Scientist: The starting design is an 88-residue minibinder: MTLIEELDEIERQGLPASEALRRLVALAREYAAAYRAAGAKSLGDFAYIVSLAEPYWGLYDGEDFRKVRDHFIRMLDEDRAELAARAQ

Its target is thioredoxin from Pseudomonadota: MITNLTQENFNSQVAKAPGTHVIRFWASWCKPCTMAQPIFMKVAQAMQAEAHFAEVNIDTQPDLARRFGIRSIPTVVVAKDGEAVDGSMGVVDQGTLKALVKRHLD

In silico complex, binder last:
């Protein structure tokens, strides 16, 4: 359900894949990311027919974080055709996250 | 004082985790500039990544700090290995 993104699979899973991609950026030592994860999972479960949900572990993928200009974590980015079109920084509630994704559905 | 001794001192001061993290990142930044000039970037990556959670450092406790400290040590080991490889 949630794809783990790396430098190796980013192009095939996101950049060259059609549709709306919702990507969270996290790290294992990031305590608020642990708080945000269940919210992300609930939104992913509710909207998996409408958008593709993925995650990046920035400890192992710092260059992906730089590619998207990540300035804080947790952060959720909405991407189309491999390009960020929107995002949300910090821990946000389920309604806020759903609204973010819905703004970018086709 | 060696880098490891500076790290041990941060831990032994009994600081709140947020202050210990601030000092750890400052230490990483201090060494990252010289390491990057020699082609080793892991400490710089560490400083960048850990700083991304700075607004939330107030939530961290000693166990959380130790996880970040252990990550710092891994990045330091990576940079030292890279520098050794380039010293030929």
């Amino acid at each position: 359900m949630i794809t783990n993104l790396t430098q190796e699979n980013f192009n095939s899973q996101v950049a060259k894949a059609p549709g709306t991609h919702v990507i969270r950026f996290w790290a294992s030592w990031c305590k608020p990311c642990t708080m945000a994860q269940p919210i992300f999972m609930k939104v992913a479960q509710a909207m998996q027919a409408e958008a593709h949900f993925a995650e990046v572990n920035i400890d192992t993928q710092p260059d992906l974080a730089r590619r998207f200009g990540i300035r804080s974590i947790p952060t959720v980015v909405v991407a189309k055709d491999g390009e960020a079109v929107d995002g949300s920084m910090g821990v946000v509630d389920q309604g806020t996250l759903k609204a973010l994704v819905k703004r970018h559905l086709d | 004082m060696t880098l490891i001794e500076e790290l041990d001192e941060i831990e032994r001061q009994g600081l709140p985790a947020s202050e210990a993290l601030r000092r750890l990142v400052a230490l990483a930044r201090e060494y990252a500039a010289a390491y990057r000039a020699a082609g080793a970037k892991s400490l710089g990556d560490f400083a960048y990544i850990v700083s991304l959670a700075e607004p939330y450092w107030g939530l961290y406790d000693g166990e959380d700090f130790r996880k970040v400290r252990d990550h710092f040590i891994r990045m330091l080991d990576e940079d030292r290995a890279e520098l050794a490889a380039r010293a030929q």

How does it sit?

Colleague: The binder's third helix lies across target W29 and the I70–I73 loop, reaching R66 on a target helix. The following binder loop meets target K31 and P32, and the fourth helix touches target W29, K31 and D59. All structures and outcomes here are computed predictions, untested by experiment.

Scientist: What about K41F with V68E? Binder K41, in helix 3, forms a salt bridge with target D63, and V68, in helix 4, touches target W29.

Colleague: That design ranks lower than the start, with no reliable placement. Losing the salt bridge or putting a charge beside tryptophan could be responsible.

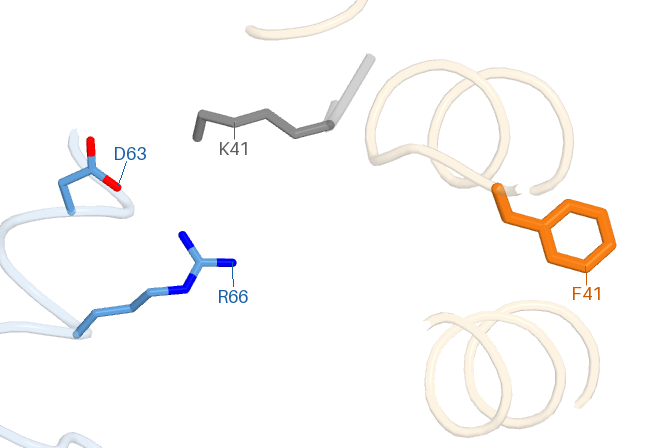
K41F overlaid on the earlier pose near target D63 and R66, with the old side chain gray, the new orange and target residues blue. In every panel, a dashed line is a polar contact in that particular model; only those that persist from model to model count as bonds in the text.

Scientist: And Y48E with A85R? Binder Y48, in helix 3, rests against target R66 and hydrogen-bonds to the target's I70 backbone. A85, in helix 4, makes no lasting contact.

Colleague: Predicted binding is weaker than at the start, and the pose is uncertain. Glutamate probably cannot replace the ring's broad packing surface.

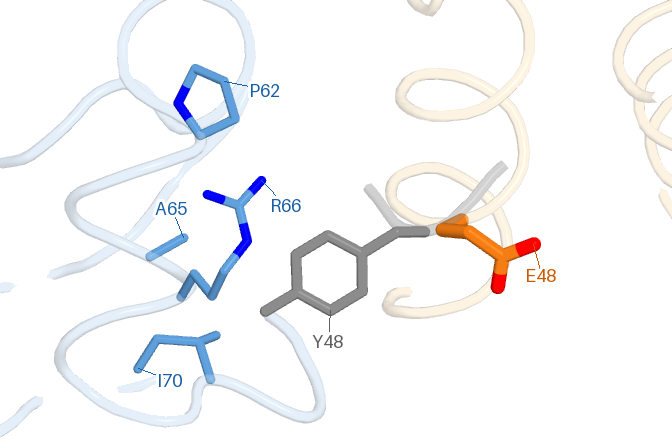
Y48E beside target P62, A65, R66 and I70.

Scientist: How about A53V and L59S? Binder A53, in helix 3, touches target W29, while the backbone of loop residue L59 hydrogen-bonds to target K31.

Colleague: It ranks about level, so the start remains the current lead. V53 adds target C30 and I73, and S59 keeps the backbone bond, but binder Y56 loses its hydrogen bond to target V91. Gains and losses may cancel.

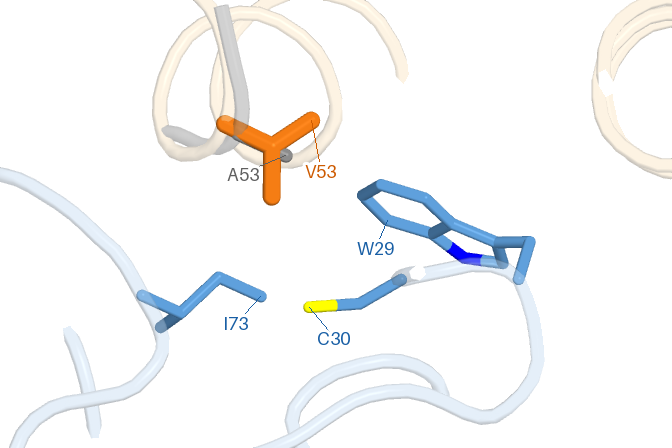
A53V with target W29, C30 and I73.

Scientist: What do H71I and E78R do in helix 4? Binder H71 touches and hydrogen-bonds to target D59, while E78 has no persistent contact.

Colleague: The modelled interface improves greatly, and both swaps carry forward. I71 lies against target W29, R78 stays free of the target, and binder Y48 gains a hydrogen bond to the target's A65 backbone. Nonpolar cover for the tryptophan plausibly helps, though neither swap is isolated.

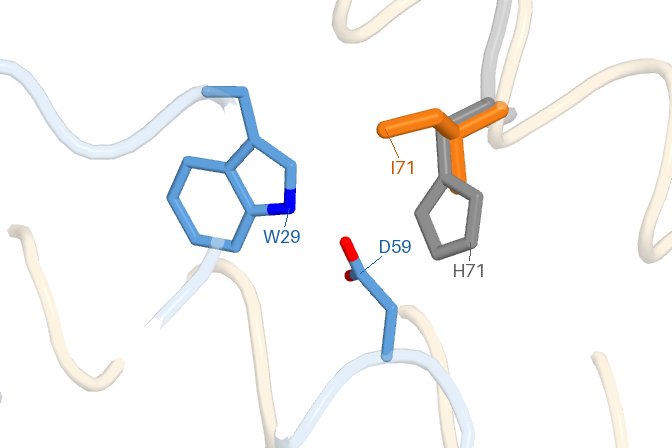
H71I with target W29 and D59.

Scientist: Then Y48W and V68T? Binder Y48 now touches target A65 and R66 and bonds to the target backbone at A65 and I70. V68 meets target W29.

Colleague: This scores above the current lead and replaces it. W48 gives up those bonds but spreads across target I58, P62, A65 and R66. T68 keeps touching target W29 and adds a hydrogen bond to it, and binder L21 and F46 join in around that ring. Broader packing, the new bond or both may contribute.

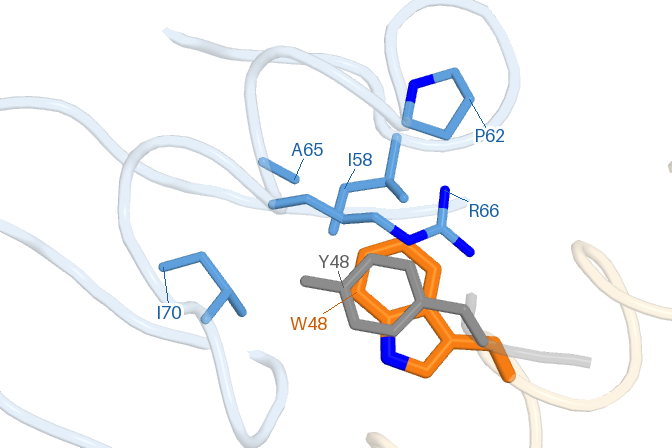
Y48W among target I58, P62, A65, R66 and I70.

Scientist: What of V50I with T68M? Binder V50, in helix 3, and T68 both touch target W29, T68 with that hydrogen bond.

Colleague: It ranks far lower than the current lead. Both replacements still reach the tryptophan, but the bond and binder L21's contact disappear. Larger side chains may crowd the ring.

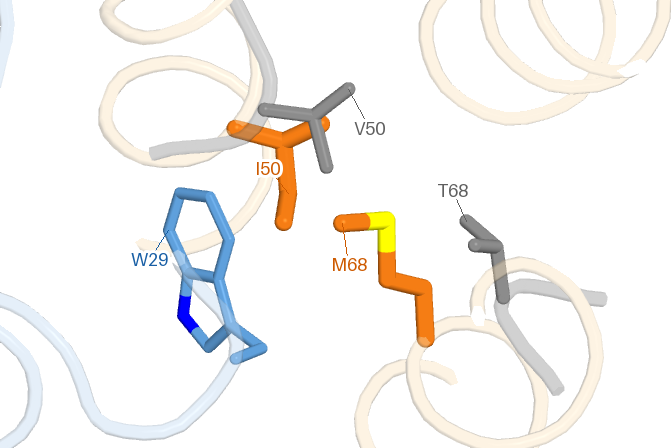
T68M and V50I around target W29.

Scientist: And V50P with Y60S? Binder V50 meets target W29. Loop residue Y60 covers target W29, K31 and P32, bonding to the backbone of the first two.

Colleague: Predicted binding is far weaker, and no dependable pose emerges. Proline may distort the helix, while serine is probably too short to do tyrosine's job.

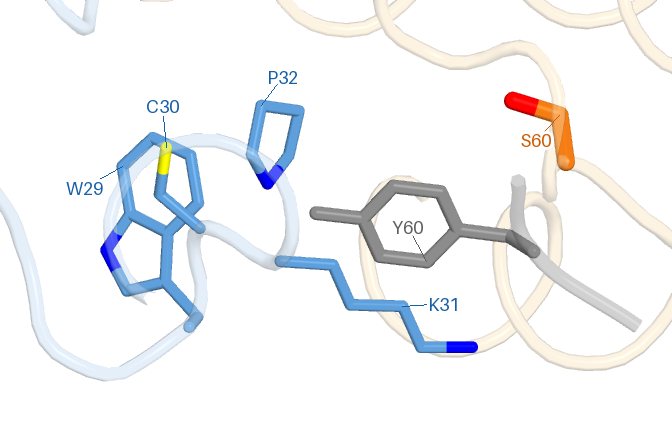
Y60S beside target W29, C30, K31 and P32.

Scientist: Suppose V50I, beside target W29, comes with L52M. Binder L52, also in helix 3, fits along target I70 through I73 and shares a backbone hydrogen bond with I73.

Colleague: The design scores far below the current lead and cannot be placed reliably. Both swaps stay hydrophobic, so shape may matter at one or both positions.

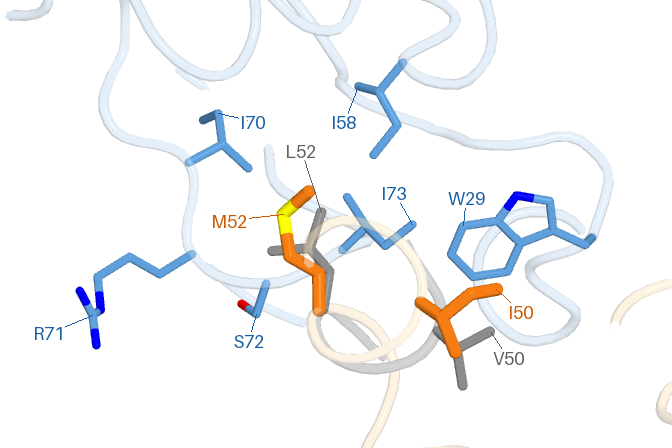
L52M and V50I with target W29, I58 and I70 through I73.

Scientist: What about I4V with A53V? Binder I4, in helix 1, has no regular target contact, and A53 now only grazes target W29 and I73.

Colleague: The pair is predicted to strengthen binding, and this becomes the current lead. V53 nestles against target W29, C30, P32 and I73, while V4 stays off the interface. Valine probably fills a small hollow. Its earlier, level result came with a different partner swap and background, so any benefit may depend on context.

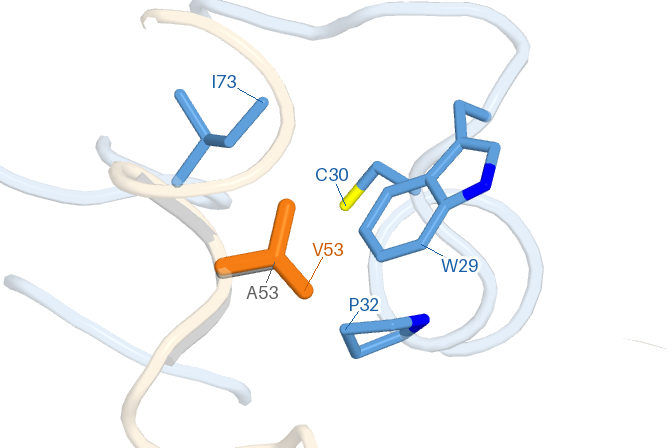
A53V among target W29, C30, P32 and I73.

Scientist: How do D45W and D64Y fare? Binder D45, in helix 3, touches target P62 and pairs with target R66. D64, in helix 4, pairs with target K31.

Colleague: The modelled interface deteriorates sharply, leaving the pose unresolved. Aromatic rings cannot form those salt bridges, which suggests that at least one charge pair matters.

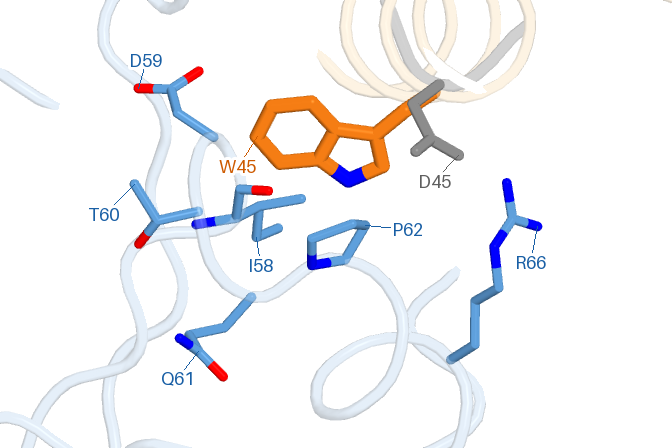
D45W overlaid on the earlier pose, near target I58 through P62 and R66.

Scientist: And V53I with I71F? Binder V53 sits among target W29, C30, P32 and I73, while I71 now just brushes target W29.

Colleague: That ranks far lower. The binder shifts, I53 retains only target P32, and F71 meets target W29 and D59. Binder K41 also loses its salt bridge. Added bulk at either position may push the binder out of its seat.

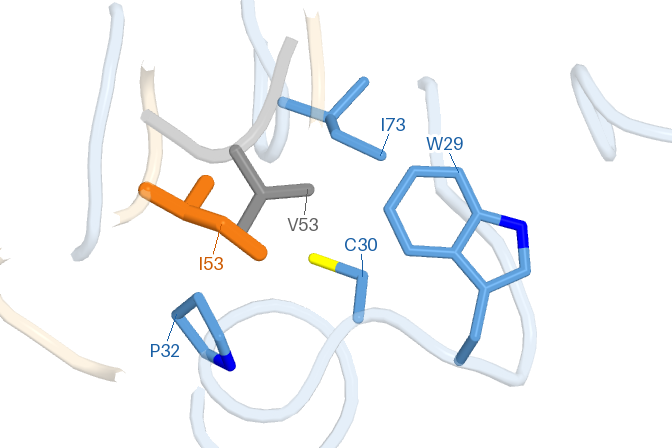
V53I with target W29, C30, P32 and I73.

Scientist: What happens with L52A and Y56W? Binder L52 lines the target's I70–I73 loop. Loop residue Y56 touches target P32, P74, G90 and V91, bonding to the V91 backbone.

Colleague: They are predicted to weaken binding greatly, and the placement is unclear. Alanine removes most of leucine's packing surface, and tryptophan lacks tyrosine's hydroxyl, so either could be at fault.

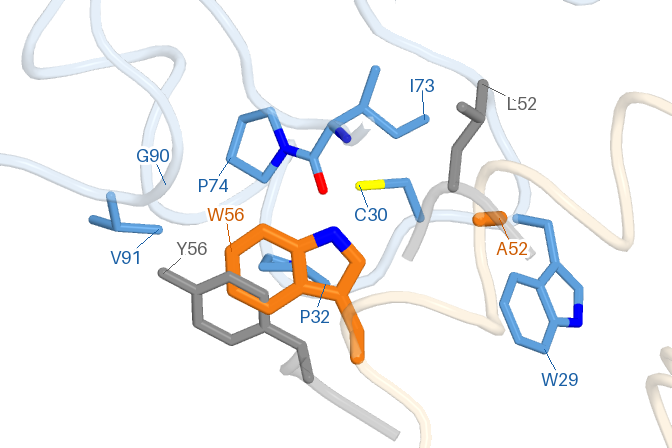
L52A and Y56W overlaid on the earlier pose, with target residues including P32, I73, P74, G90 and V91.

Scientist: How about L52M, at that same target loop, with L59V? Binder L59 touches target P32 and bonds through its backbone to target K31.

Colleague: It scores far below the current lead. Yet M52 keeps leucine's contacts and adds target I58. V59 keeps its bond but loses target P32, while binder W48 loses target I58 and binder I49 loses target A27. These modest changes don't fully explain so large a drop.

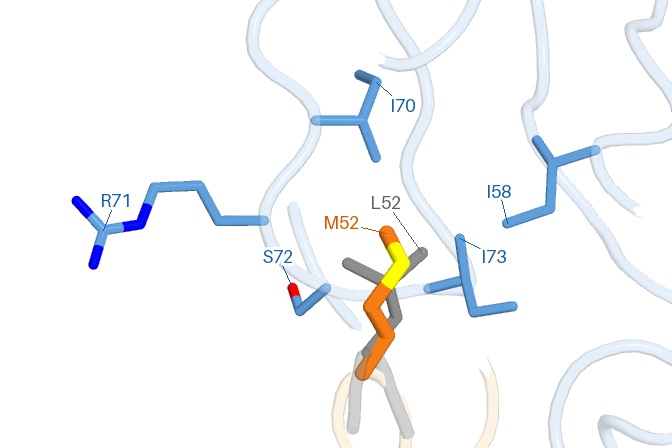
L52M beside target I58 and I70 through I73.

Scientist: And L21M with L52E? Binder L21, in helix 2, leans on target W29, and L52 follows target I70 through I73.

Colleague: Predicted binding is much weaker. The binder moves, M21 has no lasting contact, and E52 touches only target S72, without the backbone bond. A carboxylate probably suits this isoleucine-flanked patch poorly, even with target R71 nearby.

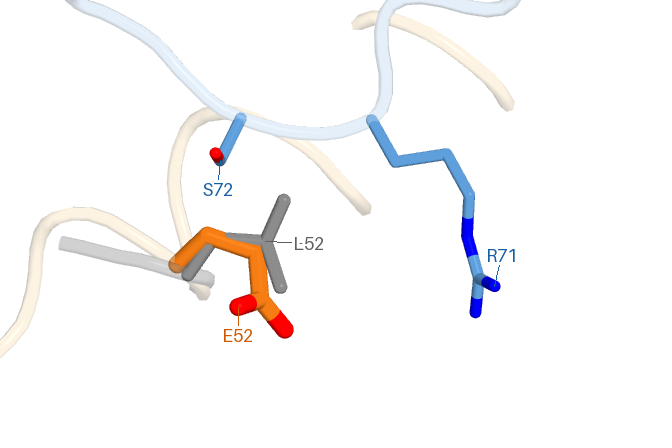
L52E near target R71 and S72, with the old binder overlaid on the new pose.

Scientist: What about Y60I and T68L? Binder Y60 touches and hydrogen-bonds to target W29 and K31, and T68 does both with target W29.

Colleague: The modelled interface deteriorates badly. Both new residues touch target W29, but their side chains cannot hydrogen-bond, and binder L21 and F46 leave the ring. Binder D61 gains a salt bridge to target K31, apparently without compensating. Nonpolar contact alone seems insufficient here.

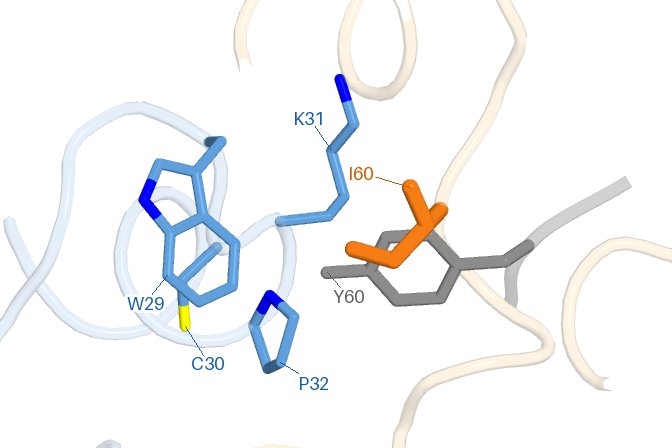
Y60I with target W29, C30, K31 and P32.

Scientist: Then W48F with V53T? Binder W48 spans target I58, P62, A65 and R66, and V53 meets target W29, C30, P32 and I73.

Colleague: This design ranks far lower than the current lead. F48 loses target I58 and P62, and T53 loses target P32. The smaller ring probably lacks reach, and threonine may be too polar for its hollow.

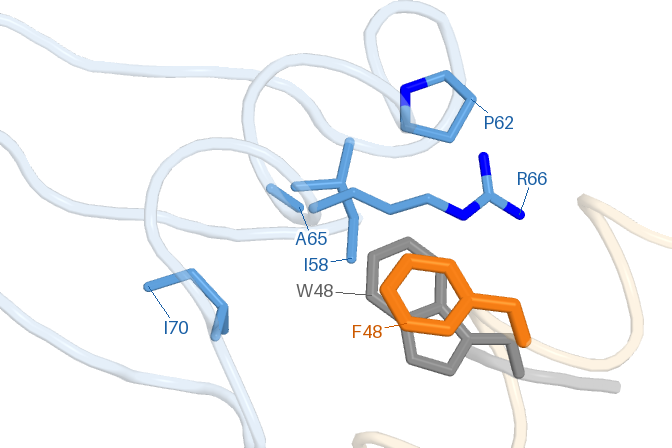
W48F among target I58, P62, A65, R66 and I70.

Scientist: What do L21V and W57V do? Binder L21 and loop residue W57 both lie against target W29.

Colleague: They are predicted to weaken binding severely, with no trustworthy pose. Shortening both side chains may open up the pocket that holds the target's tryptophan.

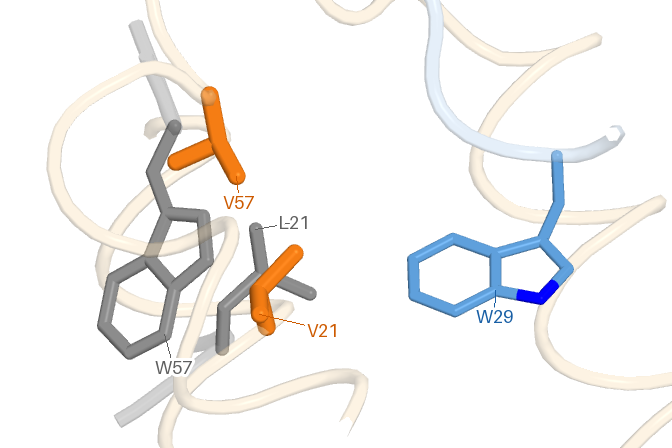
L21V and W57V around target W29.

Scientist: And D45S with L52R? Binder D45 touches target P62 and pairs with target R66, while L52 hugs the target's I70–I73 loop.

Colleague: The result scores far below the current lead, and its position is uncertain. Serine cannot keep the salt bridge, and arginine brings a positive charge near target R71, so both are plausible causes.

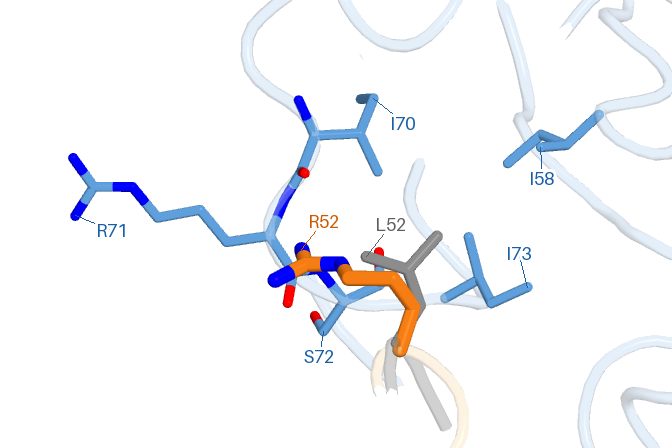
L52R overlaid on the earlier pose, beside target I58 and I70 through I73.

Scientist: How about L52Q with V53A? Binder L52 contacts target I70 through I73, and V53 contacts target W29, C30, P32 and I73.

Colleague: Predicted binding is far weaker, without a settled pose. Making one residue polar and shrinking its neighbor probably erodes the hydrophobic center of the interface.

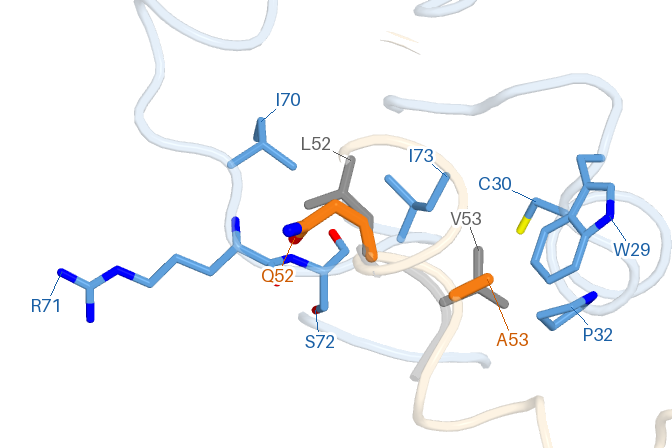
L52Q and V53A overlaid on the earlier pose, with target W29, C30, P32 and I70 through I73.

Scientist: Which design is best overall?

Colleague: The one carrying I4V, Y48W, A53V, V68T, H71I and E78R. It ranks far higher than the start, and its interface is confidently predicted: MTLVEELDEIERQGLPASEALRRLVALAREYAAAYRAAGAKSLGDFAWIVSLVEPYWGLYDGEDFRKTRDIFIRMLDRDRAELAARAQ

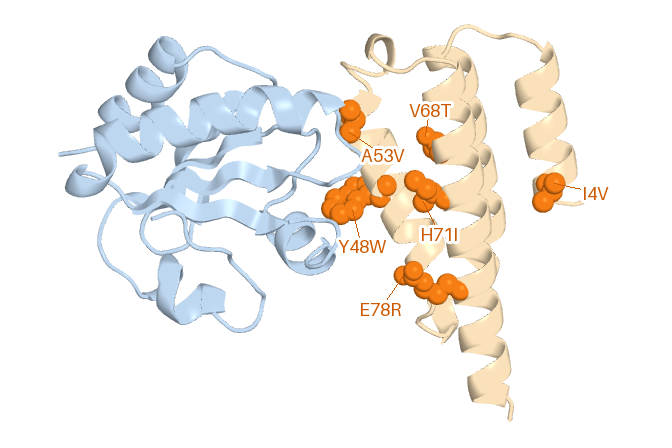
The final complex, with the target pale blue, the binder pale orange and side chains that differ from the start as orange spheres.

Scientist: So what does this target want from a binder?

Colleague: The predictions favor a snug enclosure for target W29, built from binder L21, F46, V50, V53 and W57, with Y60 and T68 adding hydrogen bonds. Along binder helix 3, they favor a broad aromatic at 48, leucine at 52 against the target's I70–I73 loop, and a compact, branched hydrophobe at 53. Binder Y56 covers target P74 and V91, while binder K41, D45 and D64 complement target D63, R66 and K31 respectively. Binder I71 arrives with the largest gain, though it ends up at the interface's edge.

They disfavor extra bulk at binder 50, replacing L52 even with methionine, going larger or more polar than valine at 53, shrinking the aromatics, and removing the acids or the hydrogen-bonding groups at 60 and 68. Because the swaps all come in pairs, each single-position preference remains an inference.